The starting design is a 126-residue nanobody modelled against a bacterial protein annotated as CDP-paratose 2-epimerase, possibly just one domain of it.

Target: MMRLYFEAEVKSPVLDVKKRFNQELFLKLKPPFMSLELERFDGCERGDEVHLKMGLPGFLQNWVSHITDSSQTESAWEFIDEGKELPHPFTYWKHIHRVEKINETSSRISDSINYRCQSPLLEKLLWGPLWLSFSIRPRVYREVFGG

Starting nanobody: QVQLQESGGGLVQAGGSLTLSCAVSGLTFSNLAMGWFRQAPGKEREFVAAISAGDGSTYYTDSVKGRFTISRDNAKNTVFLQMNSLKPEDTAVYYCAATTTRRPDRLYNPENYLYWGQGTQVTVSS

Co-folded model of the target and the binder:
């Protein structure tokens, strides 16, 4: 199983960040050089689903994930999306989205990703391309929420 | 490129009827829930009606129930708003909008709609 982790500090409170975790933000977080067709986006609440096709132009694959947990505390908001139907070569995908309070005007947004592929070699080979694909997230968060 | 194009607006006497149409291109229409919103001068954009993607369930704001009917034609990629018994307070720019949510409670809030048309003016004179 391989892991990816990203974080950004933003100049917005947790609840303001939460309000804008929507379809528009999701589309802004699209990996560069990838095409994406959004078929269904329910939100970030437990039981919500996201259905999309993503990949290189002409070679889109289905990706279906569902929100398995969503929680709010005084200092943090977190939700977990897990792969329900995954494109080759993935066999497991779990993405923990977390927004933590730094102070009354600032938050930390983090993305924790765990994945498996059909073989351990493919898992290792995909780590670099996946890192590059998700590396835009901290900058996009700072642009959207301030930072 | 995604495009939503409204038509059918105009000037009508109170008690009259209009049918608004919104043609959608650049998306798979059957995946979309469609909504109509309106904005009167100096007011915020407000929800009028929506039709879901799945079962085609319809939803209306209270002030238009029984007078307005939303419908869709998936073969023509078009959503309609039949407006009957029009009142001067129905005067506004009407916008069609599209979203991919399957959650009915998300259809009332304009922030949940990703794609918007340019608007068509409806004016109801007394």
């Amino acid at each position: 199983m391989m892991r990816l982790y990203f974080e950004a500090e933003v100049k917005s409170p947790v609840l303001d960040v939460k309000k804008r975790f929507n379809q528009e933000l999701f589309l802004k977080l699209k990996p560069p050089f990838m095409s994406l067709e959004l078929e269904r986006f329910d939100g970030c609440e437990r039981g919500d689903e996201v259905h999309l096709k993503m990949g290189l132009p002409g070679f889109l694959q289905n990706w279906v994930s569902h929100i398995t947990d969503s929680s709010q505390t005084e200092s943090a908001w977190e939700f977990i999306d897990e792969g329900k139907e995954l494109p080759h070569p993935f066999t497991y995908w779990k993405h923990i989205h977390r927004v933590e309070k730094i102070n009354e005007t600032s938050s930390r947004i983090s993305d924790s990703i765990n994945y498996r592929c059909q073989s351990p070699l493919l898992e290792k080979l995909l780590w670099g391309p996946l890192w590059l694909s998700f590396s835009i997230r901290p900058r996009v968060y700072r642009e959207v929420f301030g930072g | 490129q995604v495009q939503l194009q409204e038509s059918g607006g105009g000037l009508v006497q109170a008690g009259g009827s209009l049918t608004l149409s919104c043609a959608v291109s650049g998306l798979t229409f059957s995946n979309l829930a469609m909504g109509w919103f309106r904005q009167a001068p100096g007011k915020e954009r407000e929800f009028v009606a929506a039709i879901s993607a799945g079962d085609g369930s319809t939803y209306y704001t209270d002030s238009v129930k029984g007078r307005f009917t939303i419908s869709r034609d998936n073969a023509k990629n078009t959503v309609f708003l039949q407006m009957n018994s029009l009142k001067p307070e129905d005067t506004a720019v009407y916008y069609c909008a599209a979203t991919t949510t399957r959650r009915p409670d998300r259809l009332y809030n304009p922030e949940n709609y990703l794609y918007w048309g340019q608007g068509t003016q409806v004016t109801v004179s007394s």

The nanobody sits with its CDR3 loop against the target's Arg40–Asp42 stretch, reaching also to Gly47, Asp48 and a helix bearing Gln23 and Glu24. Numbering is sequential rather than by an antibody scheme, and every mutation is in the nanobody. All structures and binding effects here are computed, so treat them as plausible estimates rather than measurements. Each variant is compared with the baseline, the best design so far.

What does Arg103→Val do? This CDR3 arginine touches target Asp42, hydrogen-bonds to the Gly47 backbone and forms a salt bridge with Asp48.

Result: It is expected to help, and becomes the baseline. Valine keeps only the Asp42 contact, so the contacts don't explain the gain.

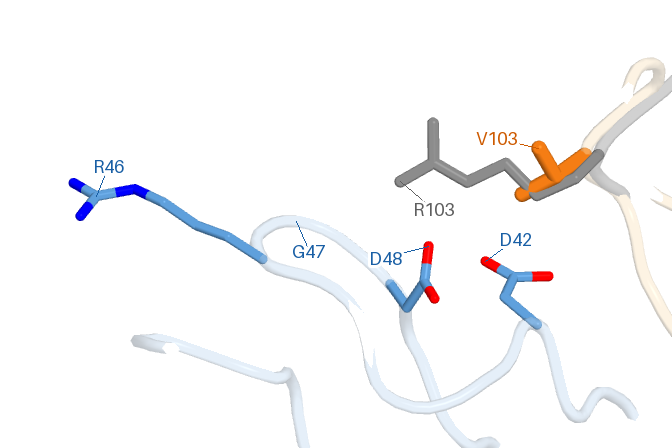
Arg103→Val, with the old side chain gray, the new one orange, and target Asp42, Arg46, Gly47 and Asp48 blue. The close-ups each come from a single predicted structure, whose polar contacts are dashed; only those that persist from model to model count as bonds in the text.

How about Thr101→Ala, where the threonine hydrogen-bonds to the backbone of target Asp42?

Result: Predicted binding drops sharply, and the baseline stays. No reliable pose emerges, perhaps because alanine's side chain cannot make that bond.

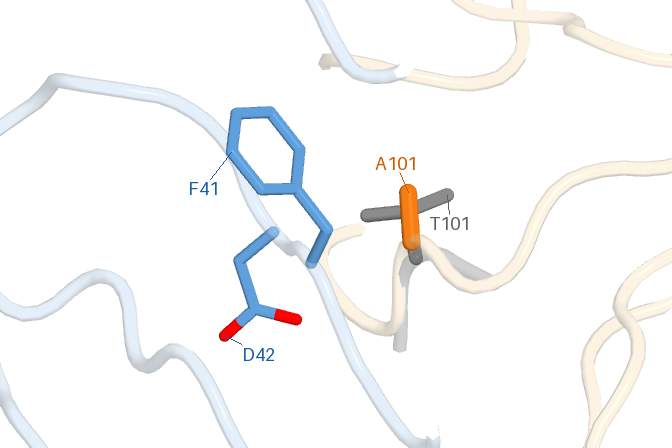
Thr101→Ala beside target Phe41 and Asp42.

What if Thr100→Gln and Thr101→Asn come together? Thr100 hydrogen-bonds to target Gln23 and the Phe41 backbone and leans on Arg40, while Thr101 holds the Asp42 backbone.

Result: The pair is predicted to be beneficial, and both carry forward. Gln100 still bonds to target Gln23 and Phe41, and gives up Arg40 to touch Leu38 and bond to its backbone. Asn101 keeps the Asp42 bond and adds packing there. Nanobody Thr99 and Asn112 lose their bonds to Gln23. Neither mutation can be credited alone.

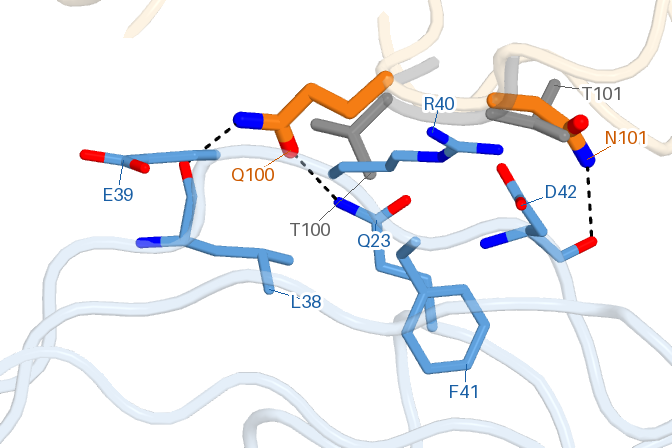
Thr100→Gln and Thr101→Asn with target Gln23 and Leu38 through Asp42.

What happens when Arg102→Glu reverses a charge? Arg102 lies against target Arg40, although both are positive, and its backbone bonds to Asp42.

Result: The variant ranks far lower and is dropped. Opposite charges ought to attract, but without a dependable pose, contacts cannot explain the loss.

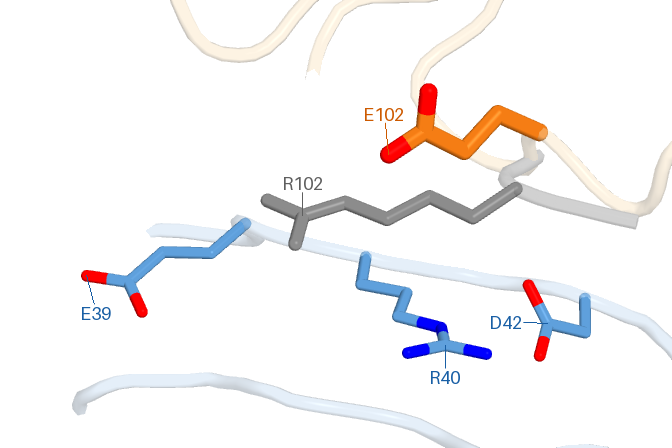
Arg102→Glu laid onto the earlier pose, near target Glu39, Arg40 and Asp42.

Does Leu114→Phe matter? The leucine, late in CDR3, rests on target Gln23.

Result: It is predicted to be neutral, so leucine stays. The larger ring simply makes the same contact.

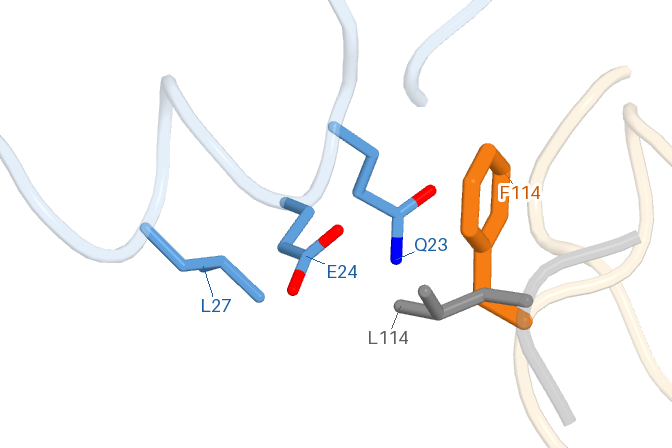
Leu114→Phe with target Gln23, Glu24 and Leu27.

How does Asn101→Leu fare, replacing an amide that touches target Asp42 and bonds to its backbone?

Result: It is expected to hurt badly and is set aside. The nanobody cannot be placed with confidence. Leucine is similar in size but nonpolar, which suggests the hydrogen bond matters.

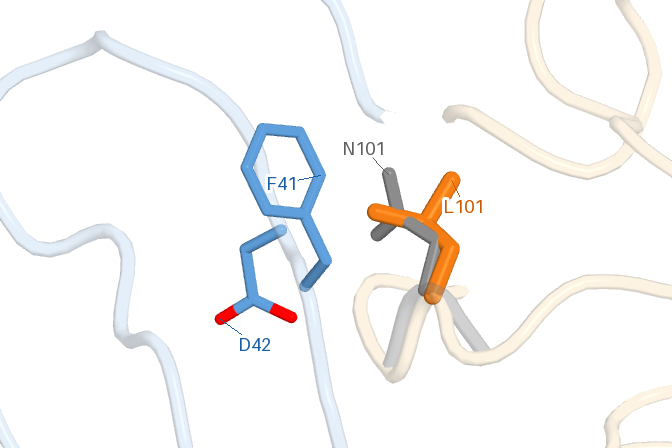
Asn101→Leu beside target Phe41 and Asp42.

What about Arg102→Tyr, which puts an aromatic ring where arginine lies along target Arg40?

Result: The modelled interaction gets much weaker, so arginine remains. No convincing pose is found. A rigid ring may be a poor substitute for arginine's long, flexible chain.

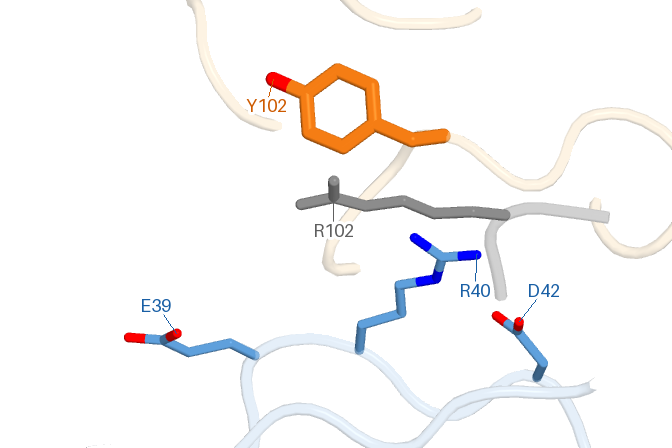
Arg102→Tyr with target Glu39, Arg40 and Asp42.

What do Asn101→Met and Tyr115→Gln do jointly? Asn101 bonds to the target's Asp42 backbone, while Tyr115, at the end of CDR3, only grazes Gln23.

Result: They are predicted to be strongly deleterious, and neither is kept. Met101 touches Asp42 without the hydrogen bond, and Gln115 has no consistent contact. The missing bond is a plausible cause, though the two effects aren't separated.

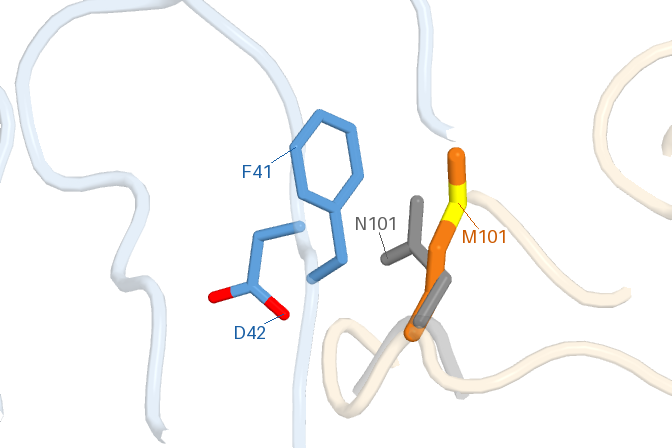
Asn101→Met beside target Phe41 and Asp42.

Where does Val103→Lys lead, given that valine touches only target Asp42?

Result: It is predicted to boost binding and joins the baseline. Lysine keeps that contact, reaches target Asp48 and bonds to the Gly47 backbone, despite the positive Arg40 nearby. Nanobody Gln100 also gains contact with target Glu39 and Arg40. Charge alone is an unlikely explanation, since valine outranked arginine earlier; lysine may simply fit the current loop better.

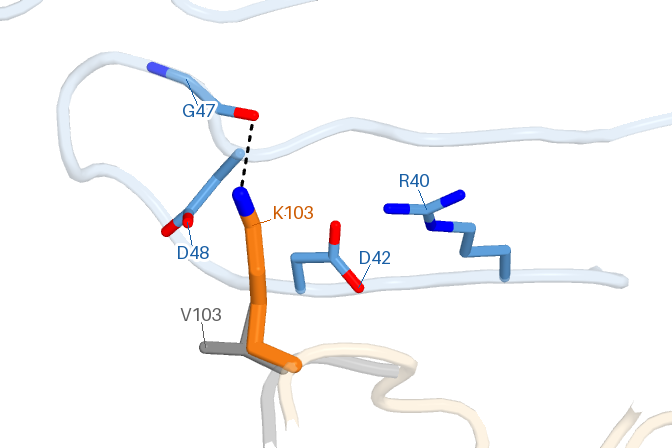
Val103→Lys among target Arg40, Asp42, Gly47 and Asp48.

What follows from Asn101→Asp, which turns the amide bonded to target Asp42's backbone into an acid?

Result: This variant ranks far below the baseline and is discarded. It has no trustworthy pose. Aspartate's charged side chain cannot donate a hydrogen bond and probably repels Asp42.

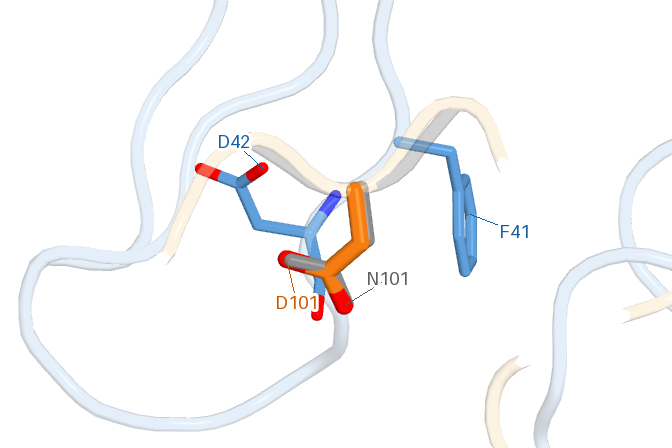
Asn101→Asp laid onto the earlier pose, beside target Phe41 and Asp42.

And Arg106→Thr? This CDR3 arginine bonds to the target's Asp42 backbone and forms salt bridges with Glu45 and Asp48.

Result: It is predicted to diminish binding greatly, so Arg106 stays. Threonine makes no lasting contact and the pose shifts, parting nanobody Gln100 from target Arg40 and breaking Lys103's bond to target Gly47. The arginine likely anchors the loop on this acidic patch.

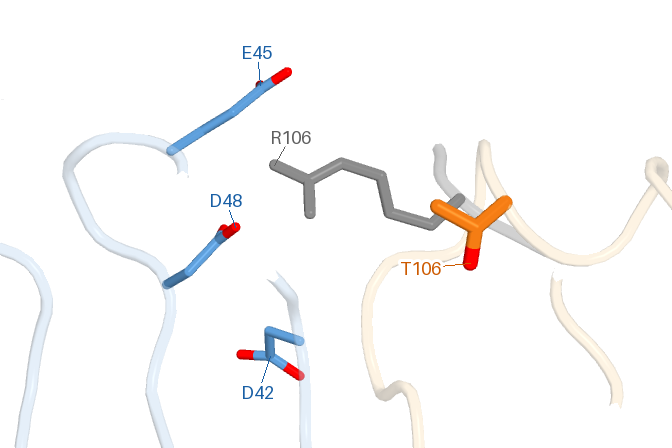
Arg106→Thr with target Asp42, Glu45 and Asp48.

What comes of Gln100→Tyr? The glutamine lies along target Leu38, Glu39 and Arg40, bonding to Gln23 and the backbones of Leu38 and Phe41.

Result: The modelled interaction gets stronger, making this the baseline. Tyrosine loses the Leu38 bond but extends the packing to Phe41, while its backbone bonds to Gln23 and Phe41. Nanobody Thr28, Thr99 and Arg102 gain hydrogen bonds to target Glu37, Gln23 and the Glu39 backbone, respectively. The broad ring may seat the whole interface more snugly.

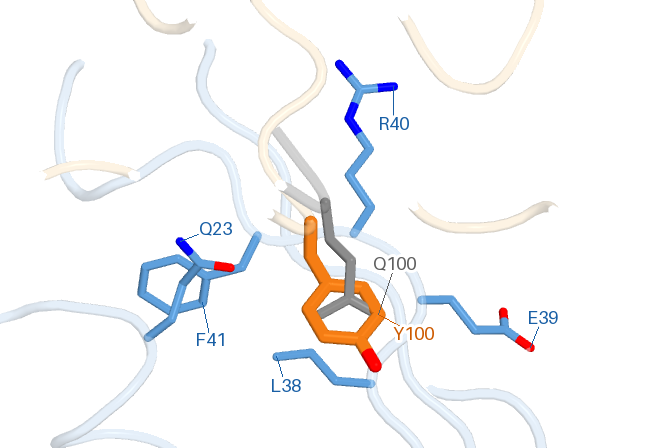
Gln100→Tyr with target Gln23 and Leu38 through Phe41.

How do Tyr100→Phe and Arg102→Ala play out together? Tyr100 covers target Leu38 through Phe41, and Arg102 contacts Glu39, Arg40 and Asp42.

Result: The combination is expected to hurt severely and is not adopted. Phe100 settles against target Gln23, Leu27 and Leu38, losing the Phe41 backbone bond, and Ala102 merely skims the surface. Nanobody Thr28 and Asn112 also lose hydrogen bonds. Earlier variants point to the missing arginine, but phenylalanine could contribute.

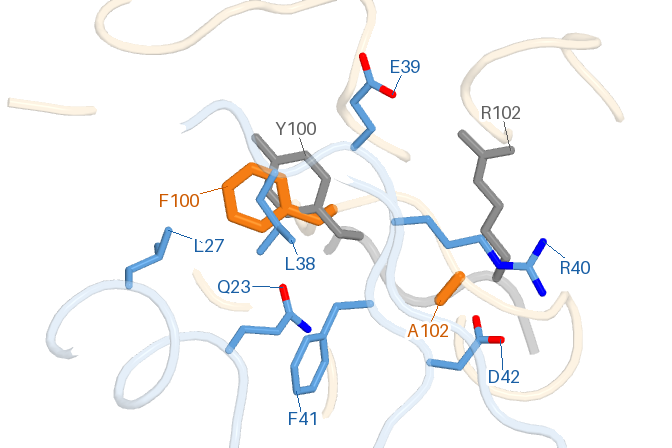
Tyr100→Phe and Arg102→Ala with target Gln23, Leu27 and Leu38 through Asp42.

What is the effect of Asn101→Tyr, placing a ring where asparagine bonds to target Asp42's backbone?

Result: Predicted binding is far weaker, and asparagine stays. Tyrosine touches target Gln23, Phe41 and Asp42 but lacks the hydrogen bond. Nanobody Thr28, Tyr100 and Arg102 each lose an interaction, suggesting that the bulk disturbs the fit.

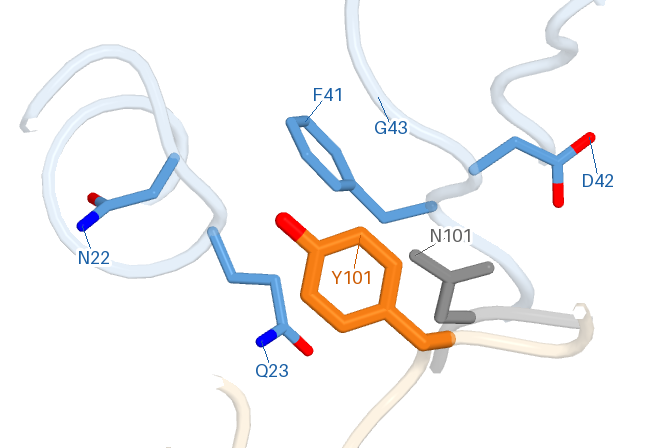
Asn101→Tyr among target Asn22, Gln23, Phe41, Asp42 and Gly43.

Over in CDR1, what does Asn31→Thr do to a residue resting on target Glu39?

Result: It ranks about level and is not kept. Threonine preserves that contact. Nanobody Tyr100 gains packing with target Gln23 while Thr28 loses its bond to target Glu37, perhaps an even trade.

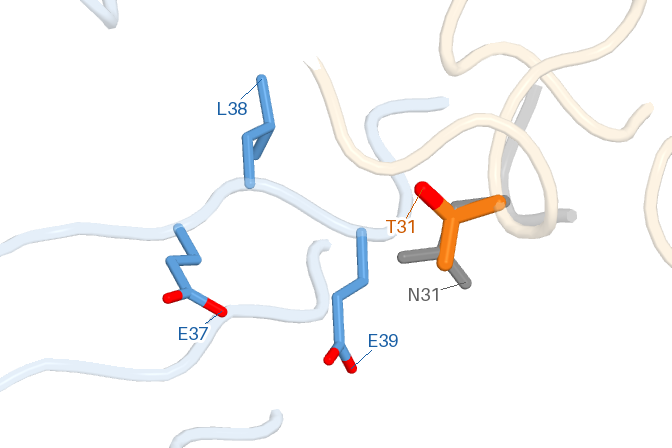
Asn31→Thr with target Glu37, Leu38 and Glu39.

What if Tyr100→Trp enlarges the ring covering target Leu38 through Phe41?

Result: The modelled interaction is essentially unchanged, and tyrosine stays. Tryptophan adds packing with target Gln23 and Leu27 and a bond to the Leu38 backbone, while nanobody Asn112 loses its Gln23 bond. Either ring appears to suit this surface.

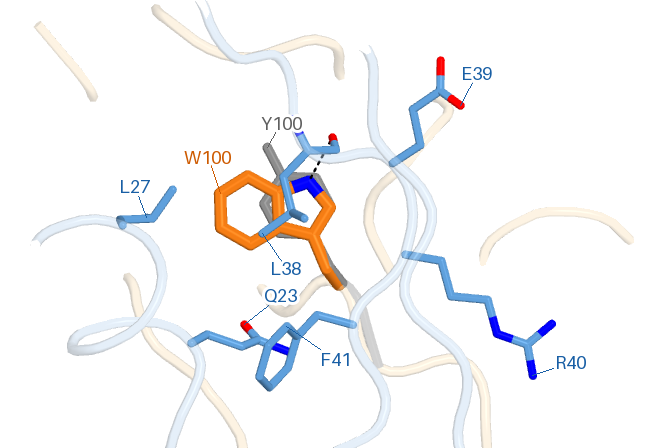
Tyr100→Trp with target Gln23, Leu27 and Leu38 through Phe41.

How does Asn31→Arg fare with Asn112→Ala? Asn31 touches target Glu39, and the backbone of Asn112, in CDR3, bonds to target Gln23.

Result: The pair is predicted to be neutral, leaving the baseline in place. Arg31 forms salt bridges with target Glu37 and Glu39 and bonds to the Leu38 backbone. However, Ala112 hardly reaches Gln23, and nanobody Thr28 and Tyr100 each lose an interaction. Gains and losses may cancel.

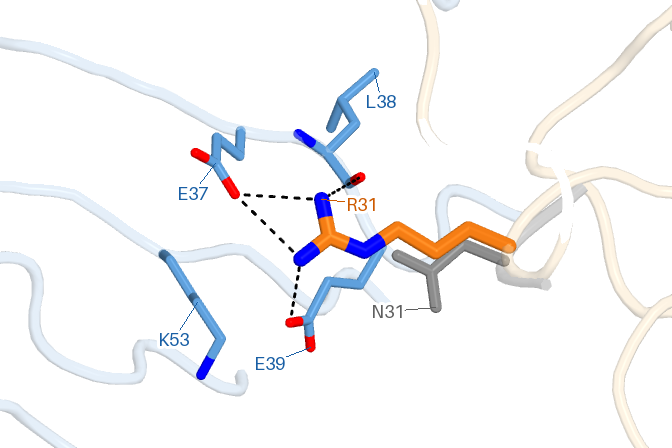
Asn31→Arg with target Glu37, Leu38, Glu39 and Lys53.

The best design overall carries Thr100→Tyr, Thr101→Asn and Arg103→Lys. It ranks far higher than the start, with a confidently predicted interface.

Final nanobody: QVQLQESGGGLVQAGGSLTLSCAVSGLTFSNLAMGWFRQAPGKEREFVAAISAGDGSTYYTDSVKGRFTISRDNAKNTVFLQMNSLKPEDTAVYYCAATYNRKPDRLYNPENYLYWGQGTQVTVSS

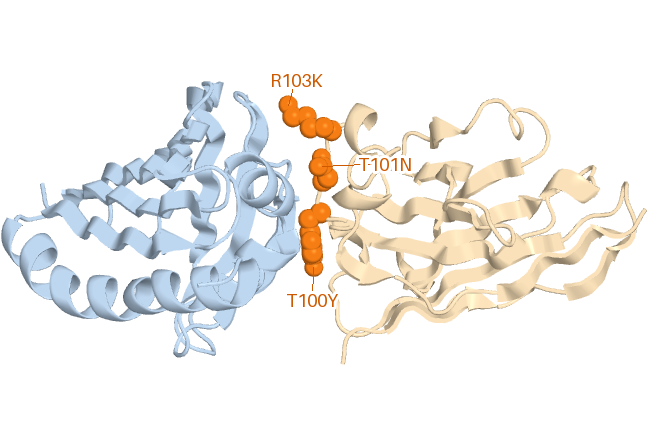
The final complex, with the target pale blue, the nanobody pale orange and the changed side chains as orange spheres.

The predictions favor a binder whose CDR3 follows the target's Leu38–Asp42 stretch and hydrogen-bonds to its backbone. Position 100 does best with a broad ring, tyrosine or tryptophan. Position 101 wants a small, neutral hydrogen-bond donor, such as asparagine or threonine, facing target Asp42. Arginine is preferred at 102 despite the neighboring target Arg40, lysine at 103, and arginine at 106 for the acidic patch around target Asp48. Positions 31 and 114 tolerate the mutations tried without a predicted gain. Avoid nonpolar, bulky or acidic side chains at 101, replacing Arg102 or Arg106, and assuming that extra contacts must mean stronger predicted binding.